# Side-chain preferences of a nanobody against a DUF305 domain-containing protein

The starting design was a 113-residue nanobody (VHH) that lay across a helical face of its target, a DUF305 domain-containing protein from Hyphomicrobiales. Nothing was assayed: every structure and every effect on binding was predicted by a model.

Target sequence: MKKIIAALCISCASIGYSAAQNVNQNIVDKAQGAASAVSQTLSASSTALDKVNESMMKNMSVKMSGNADVDFIKMMLAHHKGAVDMAEVELQYGKDPEARKLAETIISAQQKEITEMQDWLKKHDSQ

Starting nanobody: EVQLVESGGGVVQPGGSLRLSCVASRIDFPSYAMAWYRQTPGNQRDWLATILRNGQGIYADSVKGRFTVSRDNAKNTVYLQMNSLRPEDTALYYCRDADGDYWGQGTLVTVSS

The predicted pose of the binder on its target:
């Protein structure tokens, strides 16, 4: 898996076009990432986001019922709960005003959708 | 219409422990992240910890390693376990629905030297 990820990144860079500027930016990004890795400690926010992602992926692994509507709603409900938890992490650790505003918008929209999906499931359990 | 009621505050010596509770009503509790804040006179409320919908806790640097947030969805309750308390932890402690504007009344914690 790590070799495949590294190969895909290298392949994307070699497919990358727009010349020296794109290559220079990728080199700068790698150097900054390497410096962060030398510090040896993931931040509290990165650790929190990794665990939210892991939990979300586990919860999205629902047993398929064969009913497309039910399967979609159950999977999307799990996705949305993970997405709003990621946004909560951003609001507590993040400092950039634009990223924080996006997190607020995500929470507002997707918490409403969570309620709608839960209500849909209730209706279809009563049939 | 959401109602949040904190309890468990009191007077404790430095190095001591307290467990705060917050009971939520009129809310689909498992669907929301819950948070703890504290406030000293003349200051804004400071975020301490959030318990995410998946049960994971996230913490402010000032309390990491000393405080633990948890939830019991069957009881609609969020907890804050506070260990190794210090005089600077003296404050009014509030729980909150992290996504909304609903706050509890607060519970007072006093750490006397």
């Amino acid at each position: 898996m790590k070799k495949i990820i590294a190969a895909l990144c290298i392949s994307c860079a070699s497919i990358g076009y727009s010349a020296a500027q794109n290559v220079n930016q990728n080199i700068v990004d790698k150097a900054q990432g390497a410096a962060s890795a030398v510090s040896q400690t993931l931040s509290a926010s990165s650790t929190a986001l990794d665990k939210v992602n892991e939990s979300m992926m586990k919860n999205m692994s629902v047993k398929m019922s064969g009913n497309a509507d039910v399967d979609f709603i159950k999977m999307m409900l799990a996705h949305h709960k993970g997405a709003v938890d990621m946004a909560e992490v951003e609001l507590q650790y993040g400092k950039d005003p634009e990223a924080r505003k996006l997190a607020e918008t995500i929470i507002s929209a997707q918490q409403k959708e969570i309620t709608e999906m839960q209500d849909w499931l209730k209706k279809h359990d009563s049939q | 219409e959401v109602q949040l009621v904190e309890s468990g505050g009191g007077v404790v010596q430095p190095g001591g422990s307290l467990r705060l509770s917050c009971v939520a009503s009129r809310i689909d509790f498992p669907s929301y992240a819950m948070a703890w804040y504290r406030q000293t006179p003349g200051n804004q409320r400071d975020w301490l910890a959030t318990i995410l919908r998946n049960g994971q806790g996230i913490y402010a640097d000032s309390v990491k390693g000393r405080f633990t947030v948890s939830r019991d969805n069957a009881k609609n309750t969020v907890y804050l376990q506070m260990n190794s308390l210090r005089p600077e932890d003296t404050a009014l402690y509030y729980c909150r629905d992290a996504d909304g504007d609903y706050w509890g009344q607060g519970t007072l914690v006093t750490v006397s030297s």

Residues are numbered sequentially along each chain, without an antibody numbering scheme. The binder's CDR2, including Leu52, Arg53, Asn54, Gln56, Ile58 and Tyr59, met the target chiefly between Lys81 and Tyr93 and reached across to Ala48, Lys51 and Ser55. CDR1 touched target Glu88, Gln111 and Gln118, CDR3 lay beside Glu88 and Ile107, and the framework residue Trp47 rested on Gln92. Each trial mutated the best design so far, here called the parent.

## CDR3 and the far end of CDR2

In trial 1, Ala98Ile with Asp99Gln in the binder was expected to lower affinity for the target. Ile98 packed against target Glu88, which alanine had only grazed. Gln99 kept the contact with target Ile107 while removing a negative charge near Glu88, and binder Trp47 gained a hydrogen bond to Gln92. These changes looked favorable and did not explain the loss.

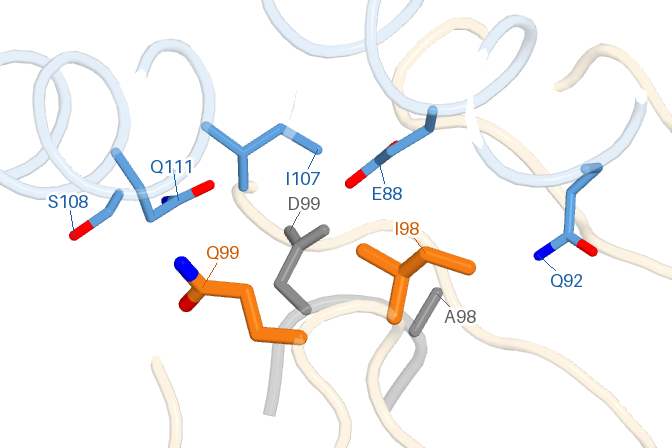
Ala98Ile and Asp99Gln near Glu88, Gln92 and Ile107, with old side chains gray, new ones orange and target residues blue. Each close-up shows one of several predicted models, with close polar atoms joined by dashes; the description keeps to bonds found in a majority of the models.

Trial 2, Ile58Tyr, gave a large predicted loss of affinity. Ile58 had nestled against target Val89, Gln92 and Tyr93, whereas the variant could not be docked with confidence. An aromatic ring probably fitted poorly where a compact, branched side chain had sat.

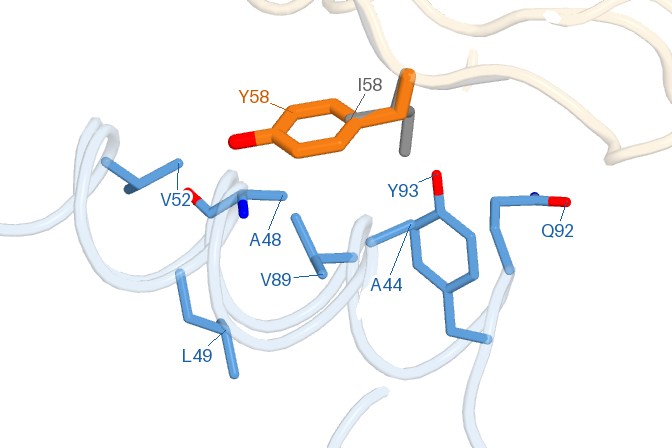
Ile58Tyr overlaid on the parent's pose, near target Val89, Gln92 and Tyr93.

In trial 3, Gln56Asn was predicted to weaken binding greatly. Gln56 had hydrogen-bonded to the backbone of target Ala48 and lain against Lys51. No reliable complex emerged with asparagine, which has the same amide but, one methylene shorter, may have lacked the reach.

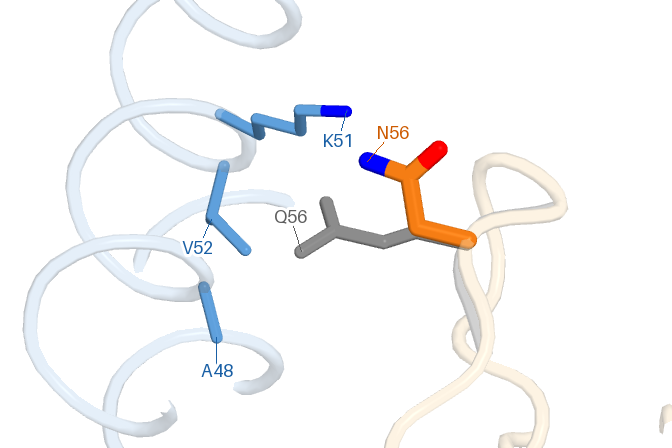
Gln56Asn overlaid on the parent's pose, near target Ala48, Lys51 and Val52.

The Asp99His variant of trial 4 roughly tied with the parent on predicted affinity. Histidine removed the like-charge pairing with target Glu88 but gave up firm contact with Ile107, only brushing those residues and Leu91. The two effects may have cancelled, and the parent was retained.

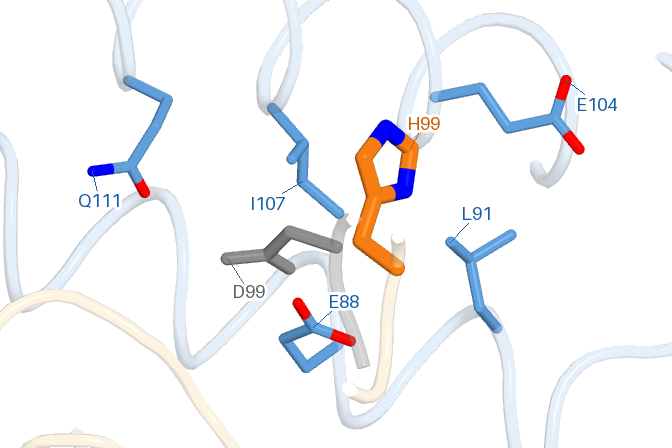
Asp99His near target Glu88, Leu91 and Ile107.

## The CDR1 edge and the flanks of the site

In trial 5, computed affinity following Ser31Thr with Ala98Ile turned out much lower. Ser31 had hydrogen-bonded to target Gln118 and Ala98 had skimmed Glu88, but the variant's placement was uncertain. Both variants carrying Ile98 had now lost, suggesting that bulk was unwelcome there, although each carried another mutation that could have been responsible.

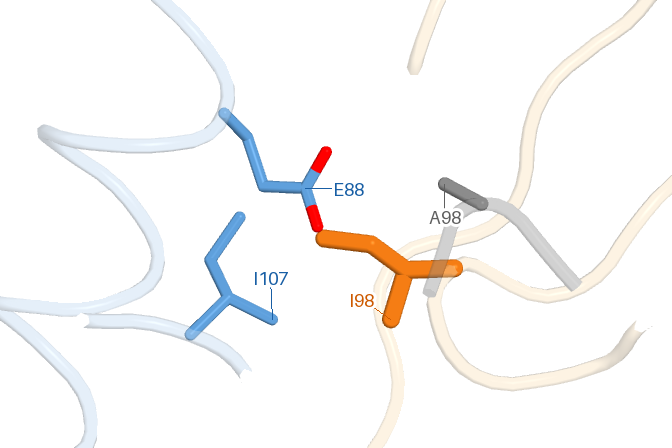
Ala98Ile overlaid on the parent's pose, near target Glu88 and Ile107.

In trial 6, Tyr59Phe was expected to leave affinity essentially intact. Both residues hydrogen-bonded to target Tyr93 through their backbone, so the tyrosine hydroxyl appeared dispensable. The mutation was not carried forward.

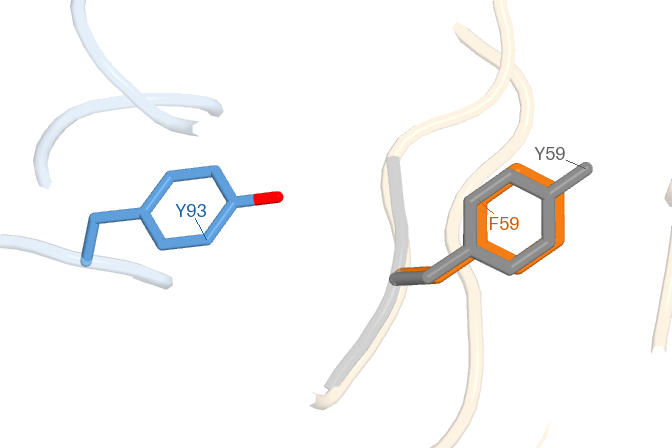
Tyr59Phe beside target Tyr93.

Trial 7, Gln56Thr with Ile58Trp, brought a steep predicted fall in affinity, and no dependable binding mode was found. Threonine shortened the side chain that had reached target Ala48, while tryptophan enlarged the one set against Val89 and Tyr93. Either could have sufficed, given trials 2 and 3.

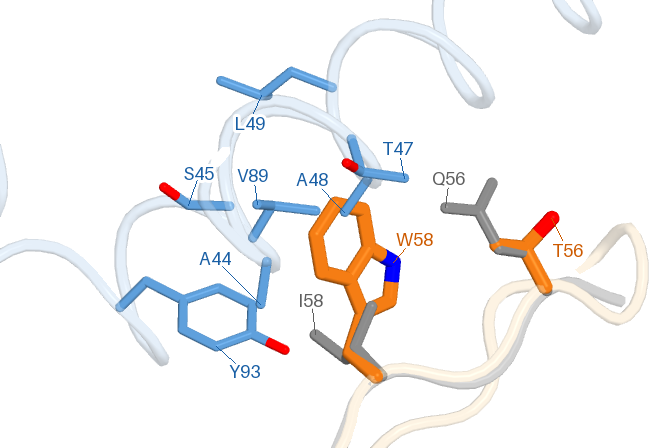
Gln56Thr and Ile58Trp overlaid on the parent's pose, near target Ala48, Val89 and Tyr93.

In trial 8, Ile58Val was predicted to weaken binding sharply. Valine is only one carbon smaller, yet the model could no longer place the nanobody securely. With larger and smaller residues both disfavored, the patch formed by target Val89, Gln92 and Tyr93 seemed to select for shape as well as hydrophobicity.

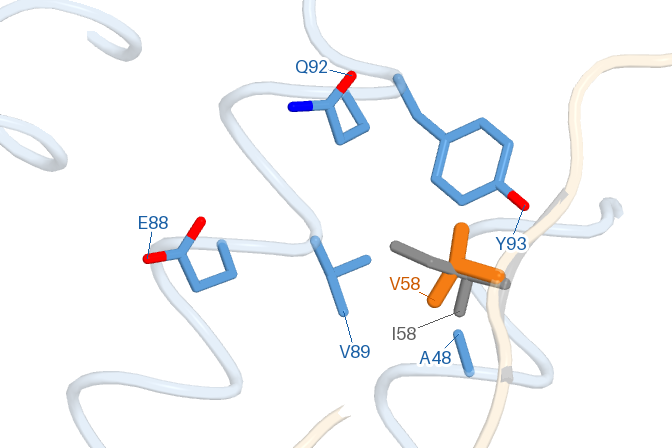
Ile58Val overlaid on the parent's pose, near target Val89, Gln92 and Tyr93.

## The center, around target Asp85 and Glu88

In trial 9, the variant with Arg53Ala and Ala98Gly lost heavily to the parent on predicted affinity. Arg53 had packed against target Lys81, Val84 and Asp85, formed a salt bridge and a backbone hydrogen bond with Asp85, and hydrogen-bonded to Gln111. Alanine removed most of that side chain, while glycine may have loosened CDR3. Without a trustworthy structure or single mutants, the effects could not be separated.

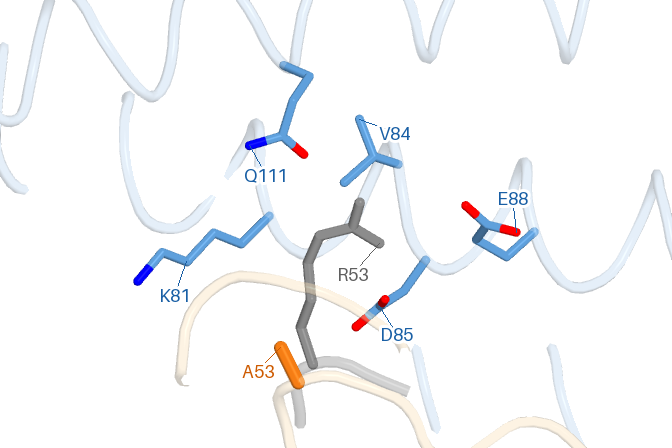
Arg53Ala overlaid on the parent's pose, near target Lys81, Val84, Asp85 and Gln111.

In trial 10, computed affinity following Arg53Ile with Ala98Pro turned out higher, and this variant became the parent. Ile53 kept the packing against target Lys81, Val84 and Asp85 and the backbone hydrogen bond, but lost the salt bridge and the bond to Gln111. Pro98 lightly touched Glu88 and Gln92, and binder Asp97 came close to the like-charged Glu88.

The arginine's charge was therefore not essential in this combination, and its nonpolar stem may have been the useful part. Proline, which restricts the backbone, may also have steadied CDR3. Neither mutation could be credited alone.

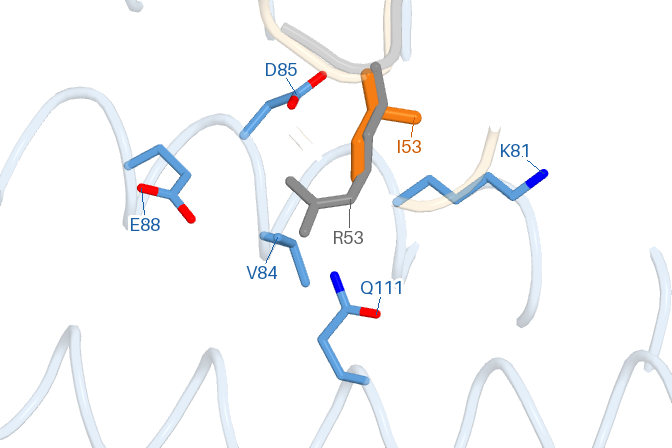
Arg53Ile near target Lys81, Val84 and Asp85.

In trial 11, Leu52Asn with the reversion Pro98Ala was expected to lower affinity greatly. Leu52 had lain against target Asp85 and Glu88, and the variant had no well-defined pose. Leucine can cover the methylene groups of acidic side chains, a role that the smaller, polar asparagine may have filled poorly, but the loss of proline confounded the comparison.

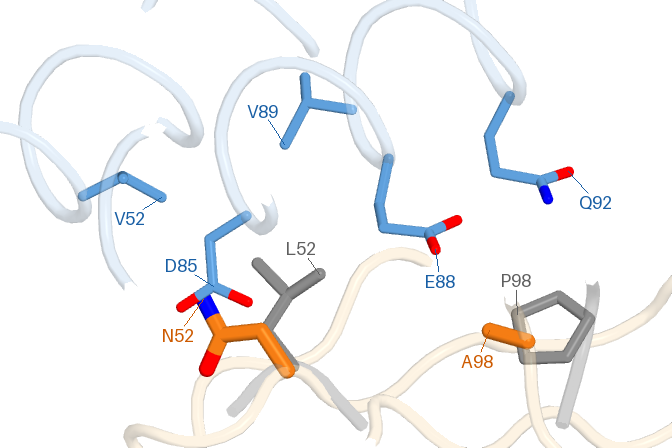
Leu52Asn and Pro98Ala overlaid on the parent's pose, near target Asp85, Glu88 and Gln92.

## CDR1 and the base of CDR2

Trial 12, Ser31Gly, resulted in a predicted loss of affinity. Glycine preserved the parent's backbone hydrogen bond to target Gln111 but lost the bond to Gln118. The serine hydroxyl thus seemed useful, although trial 5 left it doubtful whether threonine could supply it equally well.

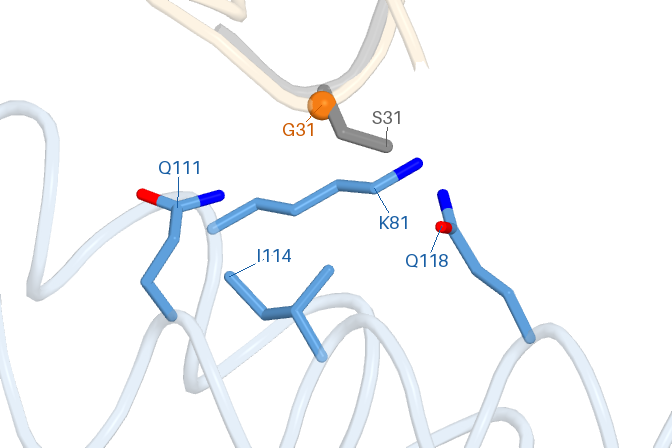
Ser31Gly near target Gln111 and Gln118.

In trial 13, Leu52Met was predicted to weaken binding severely, and the model settled on no convincing complex. Methionine is also nonpolar, but is unbranched and more flexible. The surface over target Asp85 and Glu88 apparently favored the particular shape of leucine.

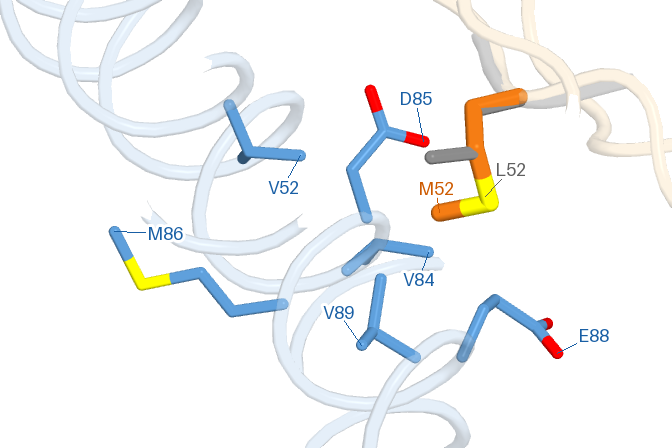
Leu52Met overlaid on the parent's pose, near target Asp85, Glu88 and Val89.

The Asp28Arg variant of trial 14 beat the parent on predicted affinity and replaced it. Asp28 had made only glancing contact with target Gln118, whereas Arg28 hydrogen-bonded to it and formed a salt bridge with Asp119. A long, positive side chain evidently suited this acidic edge. Elsewhere, binder Asp99 gained a hydrogen bond to Gln111 and Asp97 no longer sat close to Glu88, both of which may have helped.

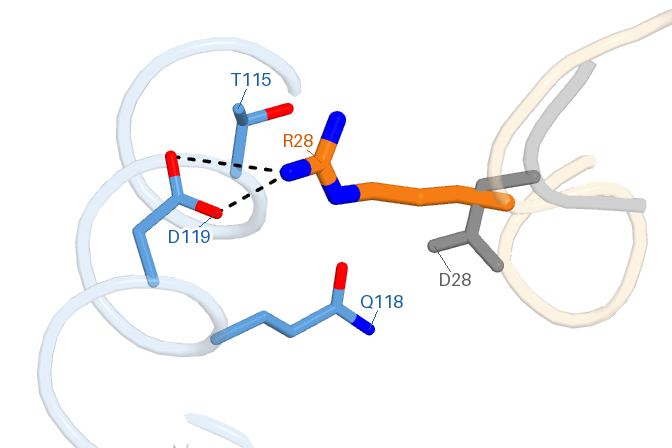
Asp28Arg near target Thr115, Gln118 and Asp119.

In trial 15, computed affinity following Leu52Asn alone turned out far lower. The leucine that had covered target Asp85 and Glu88 was gone, and the orientation was again unresolved. Because Pro98 remained, this mutation was enough by itself to disrupt the modelled interface.

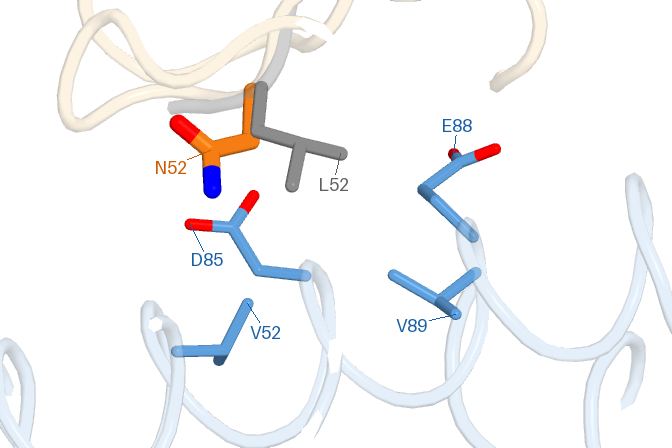
Leu52Asn overlaid on the parent's pose, near target Asp85, Glu88 and Val89.

In trial 16, Thr50Glu was expected to lower affinity drastically. Thr50 had made only slight contact with target Gln92, yet glutamate left no credible docking. It may have introduced both bulk and a repulsive charge near target Glu88.

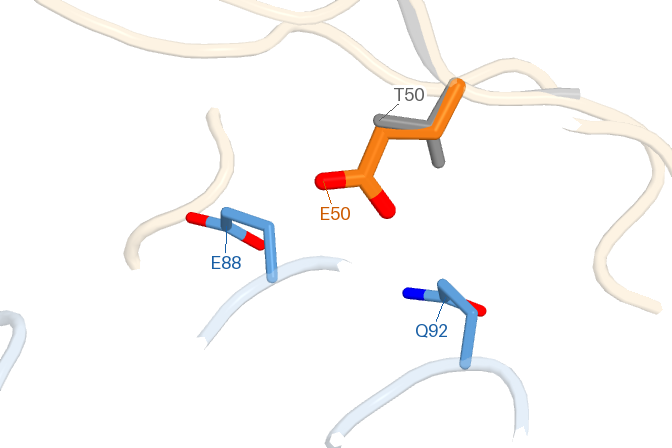
Thr50Glu overlaid on the parent's pose, near target Glu88 and Gln92.

## The interface as a whole

The best design was that of trial 14, carrying Asp28Arg, Arg53Ile and Ala98Pro. It was predicted to bind far better than the starting design, and its interface was modelled with confidence.

Final nanobody: EVQLVESGGGVVQPGGSLRLSCVASRIRFPSYAMAWYRQTPGNQRDWLATILINGQGIYADSVKGRFTVSRDNAKNTVYLQMNSLRPEDTALYYCRDPDGDYWGQGTLVTVSS

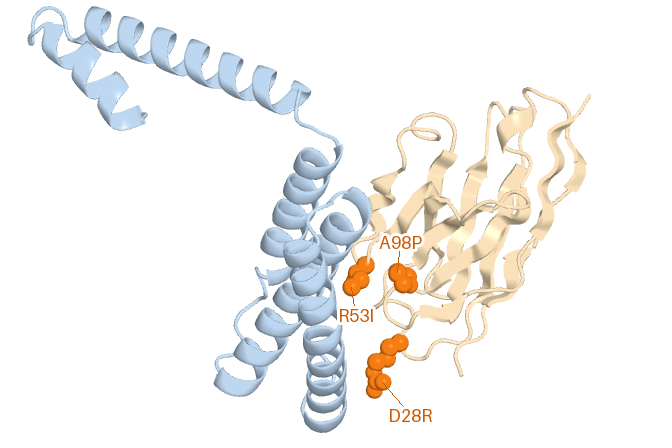
The final complex, with the target pale blue, the binder pale orange and the side chains that differ from the start as orange spheres.

Against this target, the predictions favored a closely fitted CDR2: leucine at binder position 52 over target Asp85 and Glu88, isoleucine at 58 against Val89, Gln92 and Tyr93, and glutamine at 56 reaching the Ala48 backbone. Isoleucine at 53, against Lys81, Val84 and Asp85, was favored together with proline at 98. In CDR1, they favored serine at 31 for Gln118 and arginine at 28 for Gln118 and Asp119. Position 59 tolerated phenylalanine, and position 99 histidine.

The predictions argued against even conservative changes at 52, 56 and 58, against removing the hydroxyl at 31, and against glutamate at 50. Overall, they favored nonpolar side chains of matching shape across the center of the site, with hydrogen bonds and a complementary charge at its rim.